User: The target is a DUF4160 domain-containing protein from Acidithiobacillus.

Target sequence: MPELARFYGIVIAMFWRDYLPSHFRVYYAGQEAEIGPDGTLLAGSLPWRALLLREEWRCPHLDEWKADRERASRKEPMEPIPPLE

Starting binder: QSSVDELIEVLKSPEFKATIGKIDKDMADDMLDKVLKMNGLSSPDSKAAAGKLLDLARKAAEGKVDLSNPNKLKNEFAVLYAALKYEAKKAQ

Expert: All structures and outcomes here come from comparing computed models of the interface, not from measurements.

User: What happens on mutating the binder's alanine 78 to serine?

Expert: Predicted affinity is lower than for the starting design. Ala78, in helix 5, rests against the target's Trp48 and Leu51, while serine keeps only Leu51. A polar hydroxyl probably suits this greasy patch poorly.

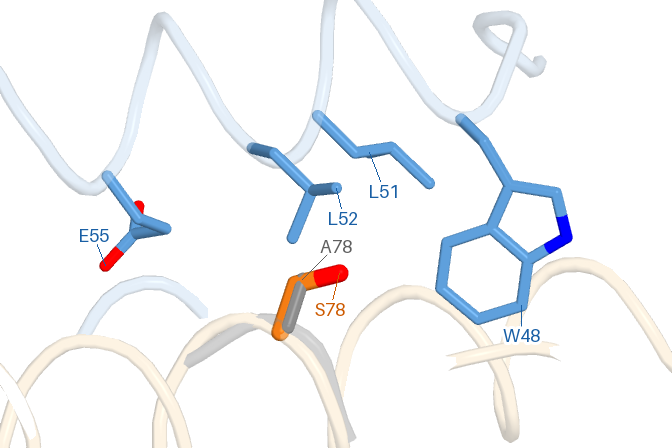
Alanine 78 to serine, with the old side chain gray, the new one orange, and target residues Trp48, Leu51, Leu52 and Glu55 blue. Here and below, any dashes link polar atoms that lie close in one sampled model; the text goes by what most predictions agree on, which may be fewer bonds.

User: And alanine 78 to leucine?

Expert: This mutant comes out far behind in the prediction. It has no reliable placement on the target, so its contacts are unknown. Leucine is hydrophobic but much larger than alanine, which suggests that space beside the target's Trp48 and Leu51 is tight.

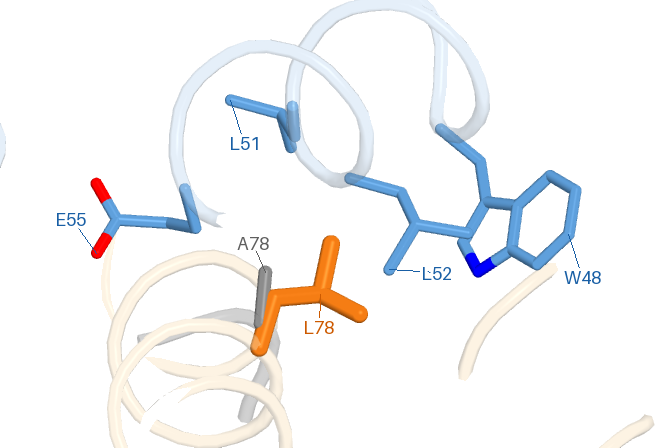
Alanine 78 to leucine, near target residues Trp48, Leu51, Leu52 and Glu55.

User: What about lysine 74 to histidine with valine 79 to phenylalanine?

Expert: The pair is predicted to be deleterious. In the starting helix 5, Lys74 lies against the target's Leu51, and Val79 against its Gly39 and Glu55. The new rings may fit poorly, but the mutant's pose is uncertain and neither mutation can be singled out.

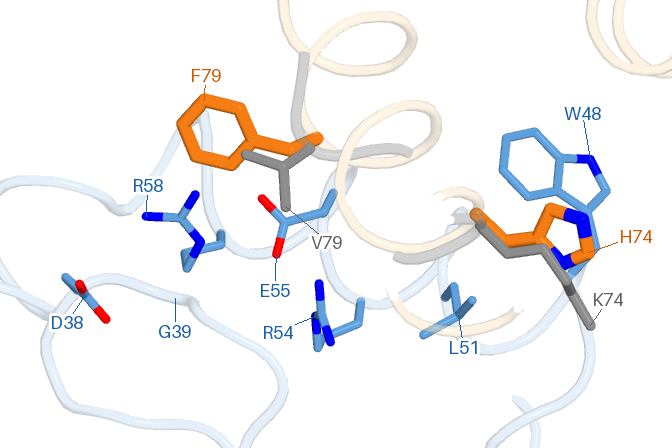
Lysine 74 to histidine and valine 79 to phenylalanine, with target residues including Gly39, Trp48, Leu51 and Glu55.

User: How does tyrosine 86 to glutamate fare?

Expert: Predicted affinity is much lower. The ring of Tyr86, in helix 5, covers the target's Cys59 and Pro60, and with glutamate no convincing complex emerges. A charged side chain is probably a poor substitute on that nonpolar surface.

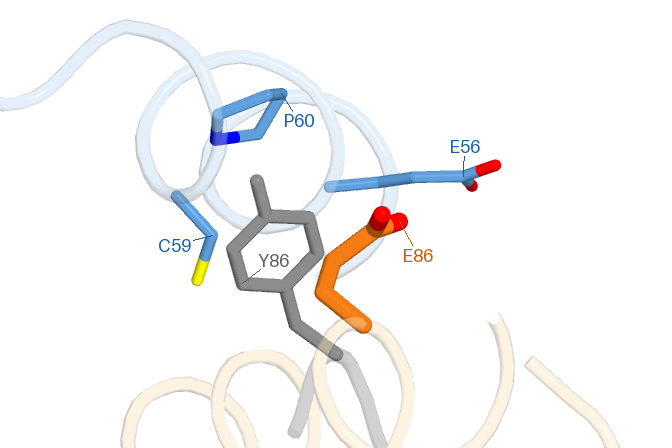
Tyrosine 86 to glutamate, overlaid on the earlier design's pose, with target residues Glu56, Cys59 and Pro60.

User: What about serine 2 to tyrosine with asparagine 75 to serine?

Expert: This mutant comes out ahead in the prediction and becomes the running best. Position 2, in a loop, has no stable target contact before or after. In helix 5, Ser75 keeps asparagine's hydrogen bond to the target's Gly39 backbone, but gives up the bond to Arg54 and the packing against Leu41 and Leu51.

Meanwhile, binder helix 3 engages the target's Trp48: Met27 and Met31 pack against it, and Asp30 hydrogen-bonds to it. Enclosing that large ring may explain the gain, though neither mutation can be credited alone.

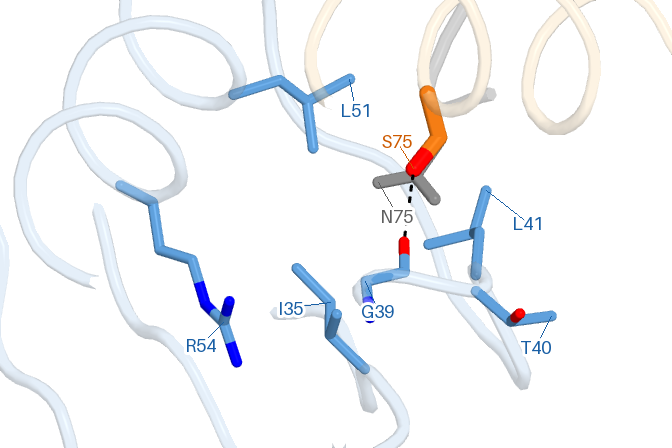
Asparagine 75 to serine, with target residues including Gly39, Leu41, Leu51 and Arg54.

User: From there, aspartate 24 to glutamate with tyrosine 86 to valine?

Expert: Together they are predicted to be strongly deleterious. The binder's loop residue Asp24 only grazes the target's Trp48, while Tyr86 sits on its Cys59 and Pro60. Valine may be too short to replace the ring, but there is no trustworthy pose to check this against.

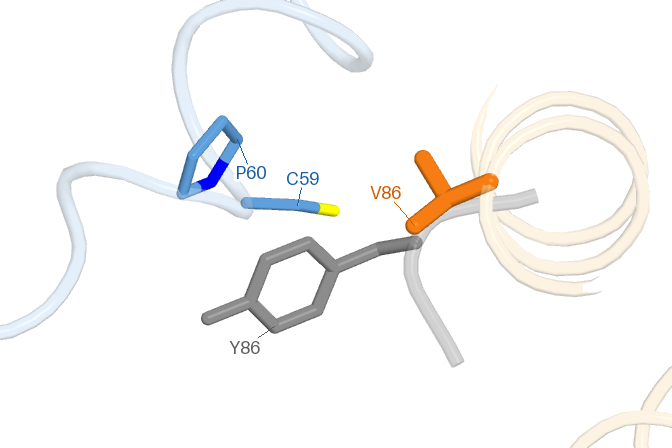
Tyrosine 86 to valine, beside target residues Cys59 and Pro60.

User: What do serine 46 to phenylalanine and phenylalanine 77 to isoleucine do?

Expert: They leave predicted affinity far lower. Binder position 46, in helix 4, makes no lasting target contact either way. In helix 5, Ile77 touches the target's Trp48 as Phe77 did, and the binder's Tyr81 joins it. However, the binder's Met31 loses Trp48, and its Lys34 loses the target's Leu52. That loosening of helix 3 may be the cost.

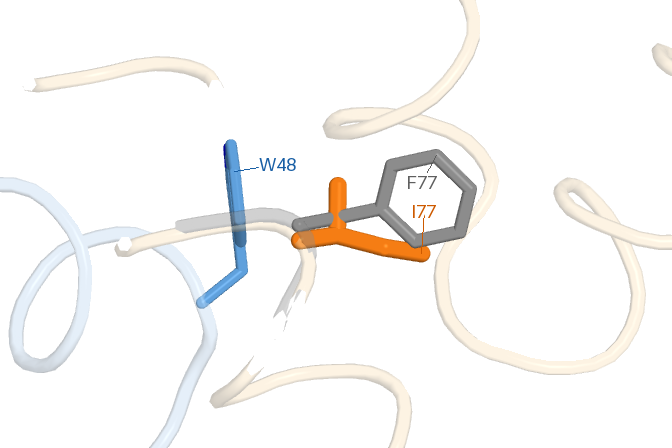
Phenylalanine 77 to isoleucine, beside the target's Trp48.

User: And lysine 72 to isoleucine with tyrosine 86 to phenylalanine?

Expert: The prediction puts this mutant far behind, with no dependable pose. In the running best, Lys72 of helix 5 just brushes the target's Leu41. Phenylalanine retains the ring that meets the target's Cys59 and Pro60, so tyrosine's hydroxyl may matter, or Ile72 may be responsible.

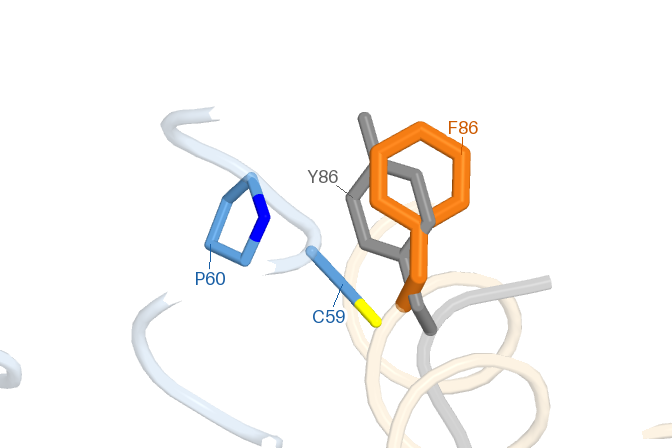
Tyrosine 86 to phenylalanine, overlaid on the earlier design's pose, with target residues Cys59 and Pro60.

User: How about phenylalanine 77 to arginine with tyrosine 86 to glutamine?

Expert: Predicted affinity is much lower. The original rings meet the target at Trp48 and at Cys59 and Pro60, respectively. Polar replacements plausibly weaken hydrophobic packing at both patches, although the mutant cannot be placed with confidence.

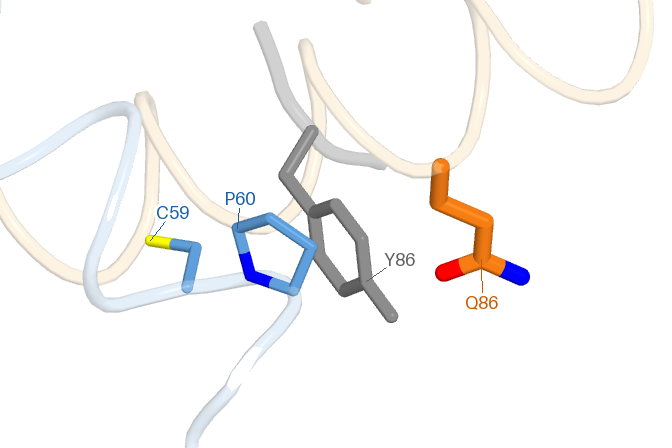
Tyrosine 86 to glutamine, overlaid on the earlier design's pose, with target residues Cys59 and Pro60.

User: What comes of methionine 31 to isoleucine with alanine 82 to valine?

Expert: This combination is predicted to be highly deleterious. Ile31 preserves methionine's contact with the target's Trp48. In helix 5, Val82 keeps alanine's contacts with the target's Glu55 and Glu56 and adds Cys59, but the binder's Lys85 loses Glu56. Both new side chains branch close to the backbone, which helices tend to disfavor, and this may outweigh the added contact.

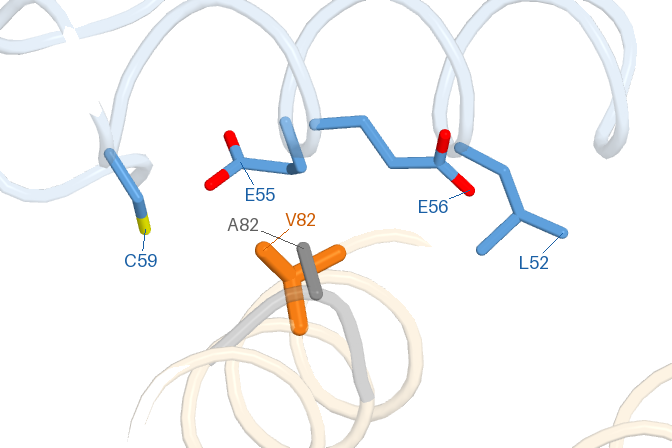
Alanine 82 to valine, among target residues Leu52, Glu55, Glu56 and Cys59.

User: What about lysine 74 to methionine?

Expert: It comes out behind in the prediction. Lys74 hydrogen-bonds to the target's Leu46 backbone and lies along its Trp48 and Leu51. Met74 keeps only Trp48, adding a backbone hydrogen bond to it.

The binder also shifts. Its Tyr2 now bonds to the target's Gly39 backbone and touches Leu41 and Trp48, while its Met27, Asp30 and Met31 all leave Trp48. Lysine's hydrogen bond may have been steadying this design's pose.

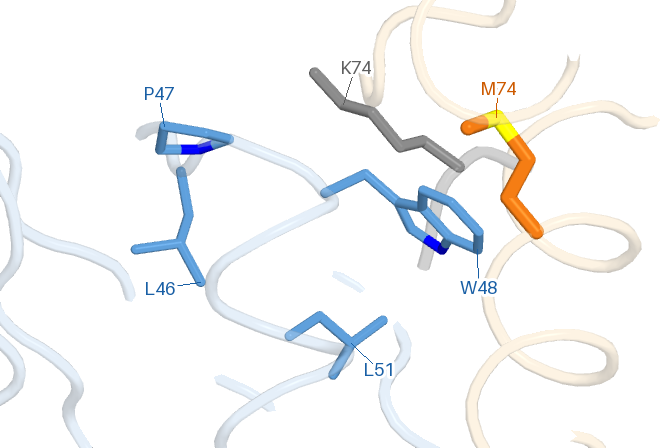
Lysine 74 to methionine, with target residues Leu46, Pro47, Trp48 and Leu51.

User: And serine 75 to asparagine with alanine 83 to glutamate?

Expert: Predicted affinity is higher, making this the running best. The restored Asn75 keeps the bond to the target's Gly39 backbone, and regains packing with Leu41 and the hydrogen bond to Arg54. Position 83, in helix 5, only skims the target's Cys59 before and after.

Elsewhere, the binder's Lys74 loses its bond to the target's Leu46, and Ala82 loses the target's Glu56. Asparagine's longer reach is a plausible source of the gain, but Glu83 could also contribute.

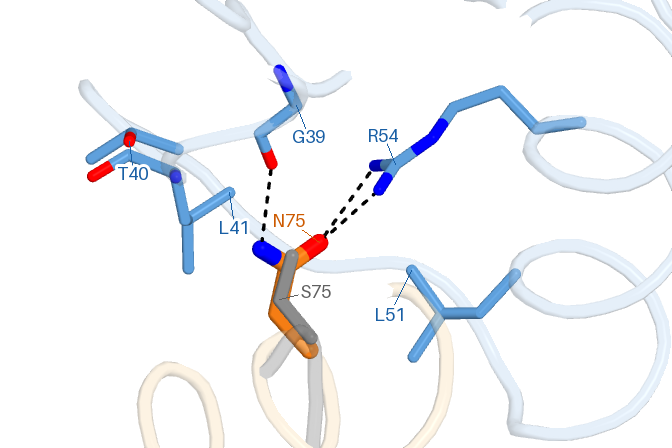
Serine 75 to asparagine, with target residues including Gly39, Leu41, Leu51 and Arg54.

User: How do lysine 72 to tryptophan and alanine 82 to arginine fare?

Expert: They fall far behind in the prediction, and the binding mode is unresolved. Beforehand, Lys72 hardly reaches the target's Leu41, and Ala82 sits against its Glu55. Arginine might seem to complement that glutamate, but either bulky replacement could crowd the interface.

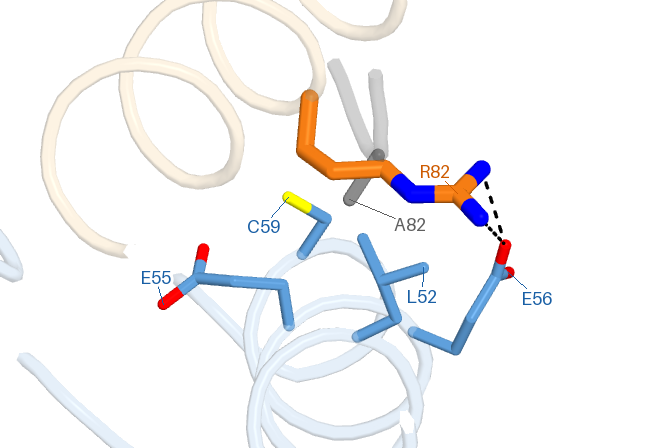
Alanine 82 to arginine, among target residues Leu52, Glu55, Glu56 and Cys59.

User: What does tyrosine 81 to arginine do?

Expert: The mutation is predicted to be strongly deleterious. Tyr81, in helix 5, leans on the target's Leu52, whereas the arginine mutant finds no clear pose. That leucine probably prefers an aromatic face to a charged neighbor.

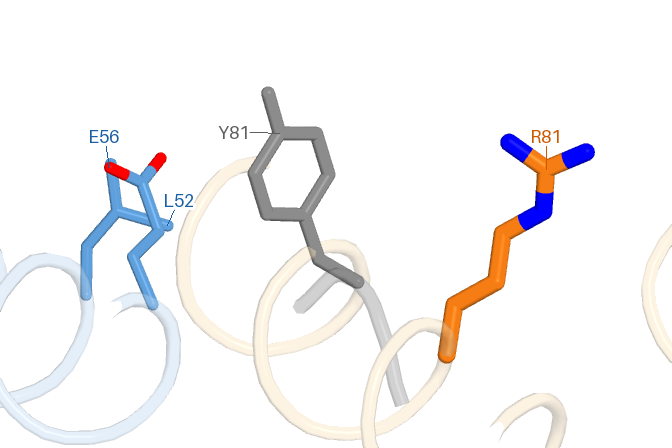
Tyrosine 81 to arginine, beside target residues Leu52 and Glu56.

User: And methionine 27 to valine with tyrosine 86 to methionine?

Expert: Predicted affinity is far lower. Val27 still meets the target's Trp48, but Met86 holds only its Cys59, losing Pro60. Aromatic rings stack well on proline, so that loss may matter, though valine's share cannot be separated.

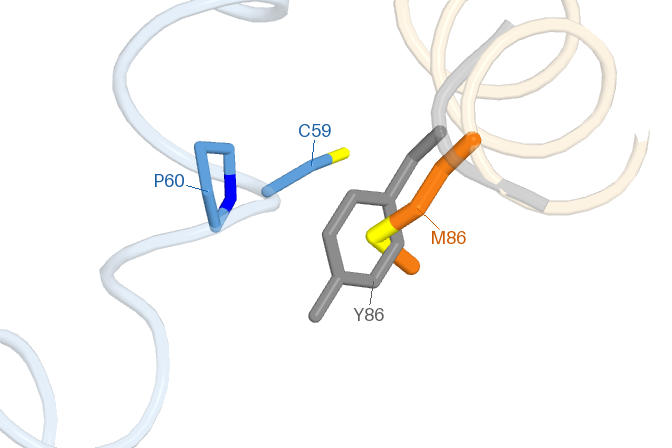
Tyrosine 86 to methionine, beside target residues Cys59 and Pro60.

User: What about lysine 74 to methionine on the current running best?

Expert: Here it is predicted to be beneficial, and it is carried forward. Met74 retains lysine's packing against the target's Trp48 and Leu51. The binder's Asn71 gains contact with the target's Leu41 and a hydrogen bond to its Leu46 backbone, while Asn75 picks up Leu51.

This background differs from the earlier one by Asn75 and Glu83, and its Lys74 has no bond to Leu46 left to lose. That may be why a nonpolar side chain now pays off.

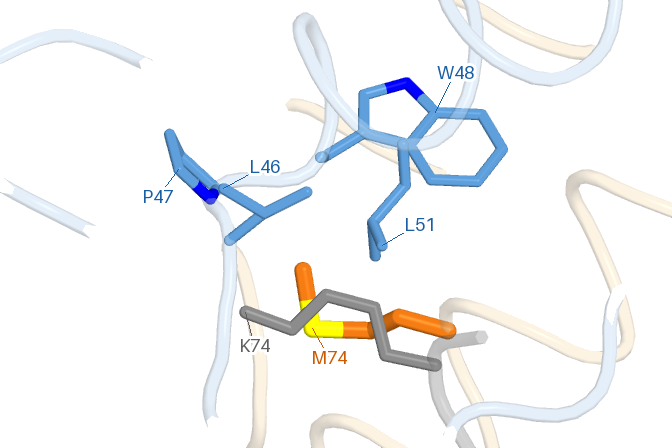
Lysine 74 to methionine, with target residues Leu46, Pro47, Trp48 and Leu51.

User: How about methionine 31 to tryptophan with tyrosine 81 to asparagine?

Expert: This mutant comes out far behind in the prediction. Trp31 maintains contact with the target's Trp48, but Asn81 scarcely reaches its Leu52, and the binder's Ala82 does not retain contact with the target's Glu56. Losing tyrosine's cover over Leu52 is a reasonable explanation, consistent with the arginine mutant, although the bulk of Trp31 may also hurt.

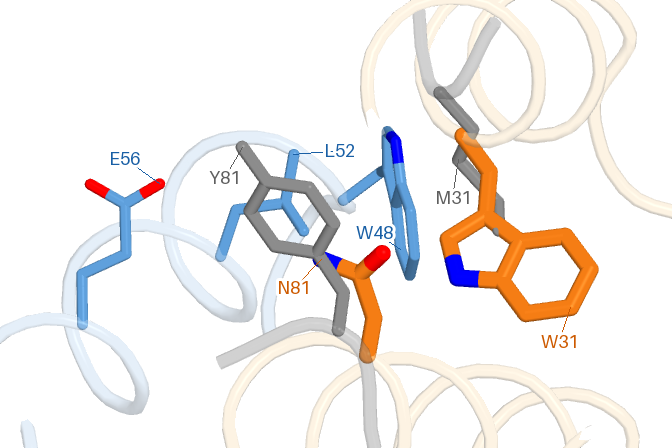
Tyrosine 81 to asparagine and methionine 31 to tryptophan, with target residues Trp48, Leu52 and Glu56.

User: And valine 79 to histidine?

Expert: Predicted affinity is lower. Val79 fits against the target's Gly39 and Glu55. Histidine loses Gly39, keeps Glu55 and hydrogen-bonds to Glu55 and Arg58, while the binder's Ala78 gains the target's Leu52. The added contacts do not explain the decline; perhaps compact valine simply fits better.

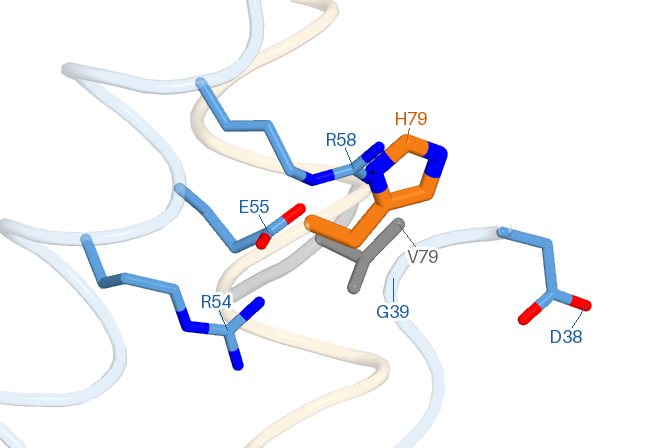
Valine 79 to histidine, with target residues including Gly39, Glu55 and Arg58.

User: Which design is best overall?

Expert: The best in the predictions is: QYSVDELIEVLKSPEFKATIGKIDKDMADDMLDKVLKMNGLSSPDSKAAAGKLLDLARKAAEGKVDLSNPNKLMNEFAVLYAELKYEAKKAQ

It carries serine 2 to tyrosine, lysine 74 to methionine and alanine 83 to glutamate, with position 75 back at asparagine. Its predicted affinity is much higher than the starting design's, and its interface is modelled with confidence.

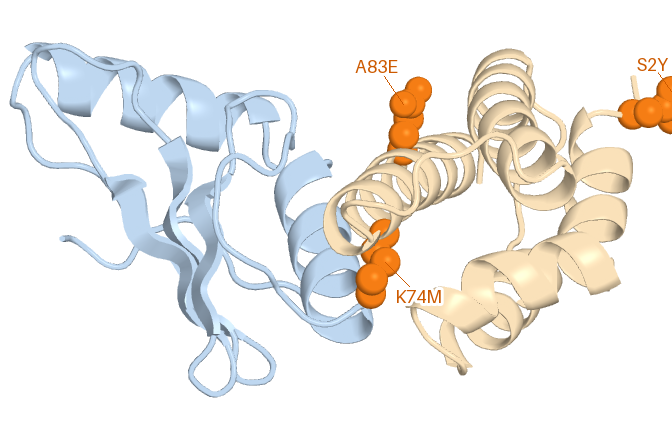
The final complex, with the target pale blue, the binder pale orange, and side chains that differ from the start as orange spheres.

User: What does this target want from a binder?

Expert: The predictions favor hydrophobic cover over the target's Trp48, Leu51 and Leu52. Binder helix 5 supplies Met74, Phe77, a small Ala78 and an aromatic Tyr81, with methionine favored only in the background containing Asn75 and Glu83. Helix 3 adds Met27, Met31 and a hydrogen-bonding Asp30 around Trp48, plus Lys34 against Leu52.

Around that patch, the favored design uses polar side chains. Its Asn71 bonds to the target's Leu46 backbone, Asn75 bonds to the target's Gly39 backbone and Arg54, and Lys85 forms a salt bridge with the target's Glu56. Compact Val79 and Ala82 suit the surface by the target's Glu55. Tyr86 covers the target's Cys59 and Pro60, and every mutant replacing it falls far behind, though only glutamate is tested alone.

The predictions argue against serine or leucine at binder position 78, rings at 79, and charged replacements for the tyrosines at 81 and 86. Larger residues at 82 and replacements for Phe77 also look unfavorable, on the weaker evidence of paired mutations.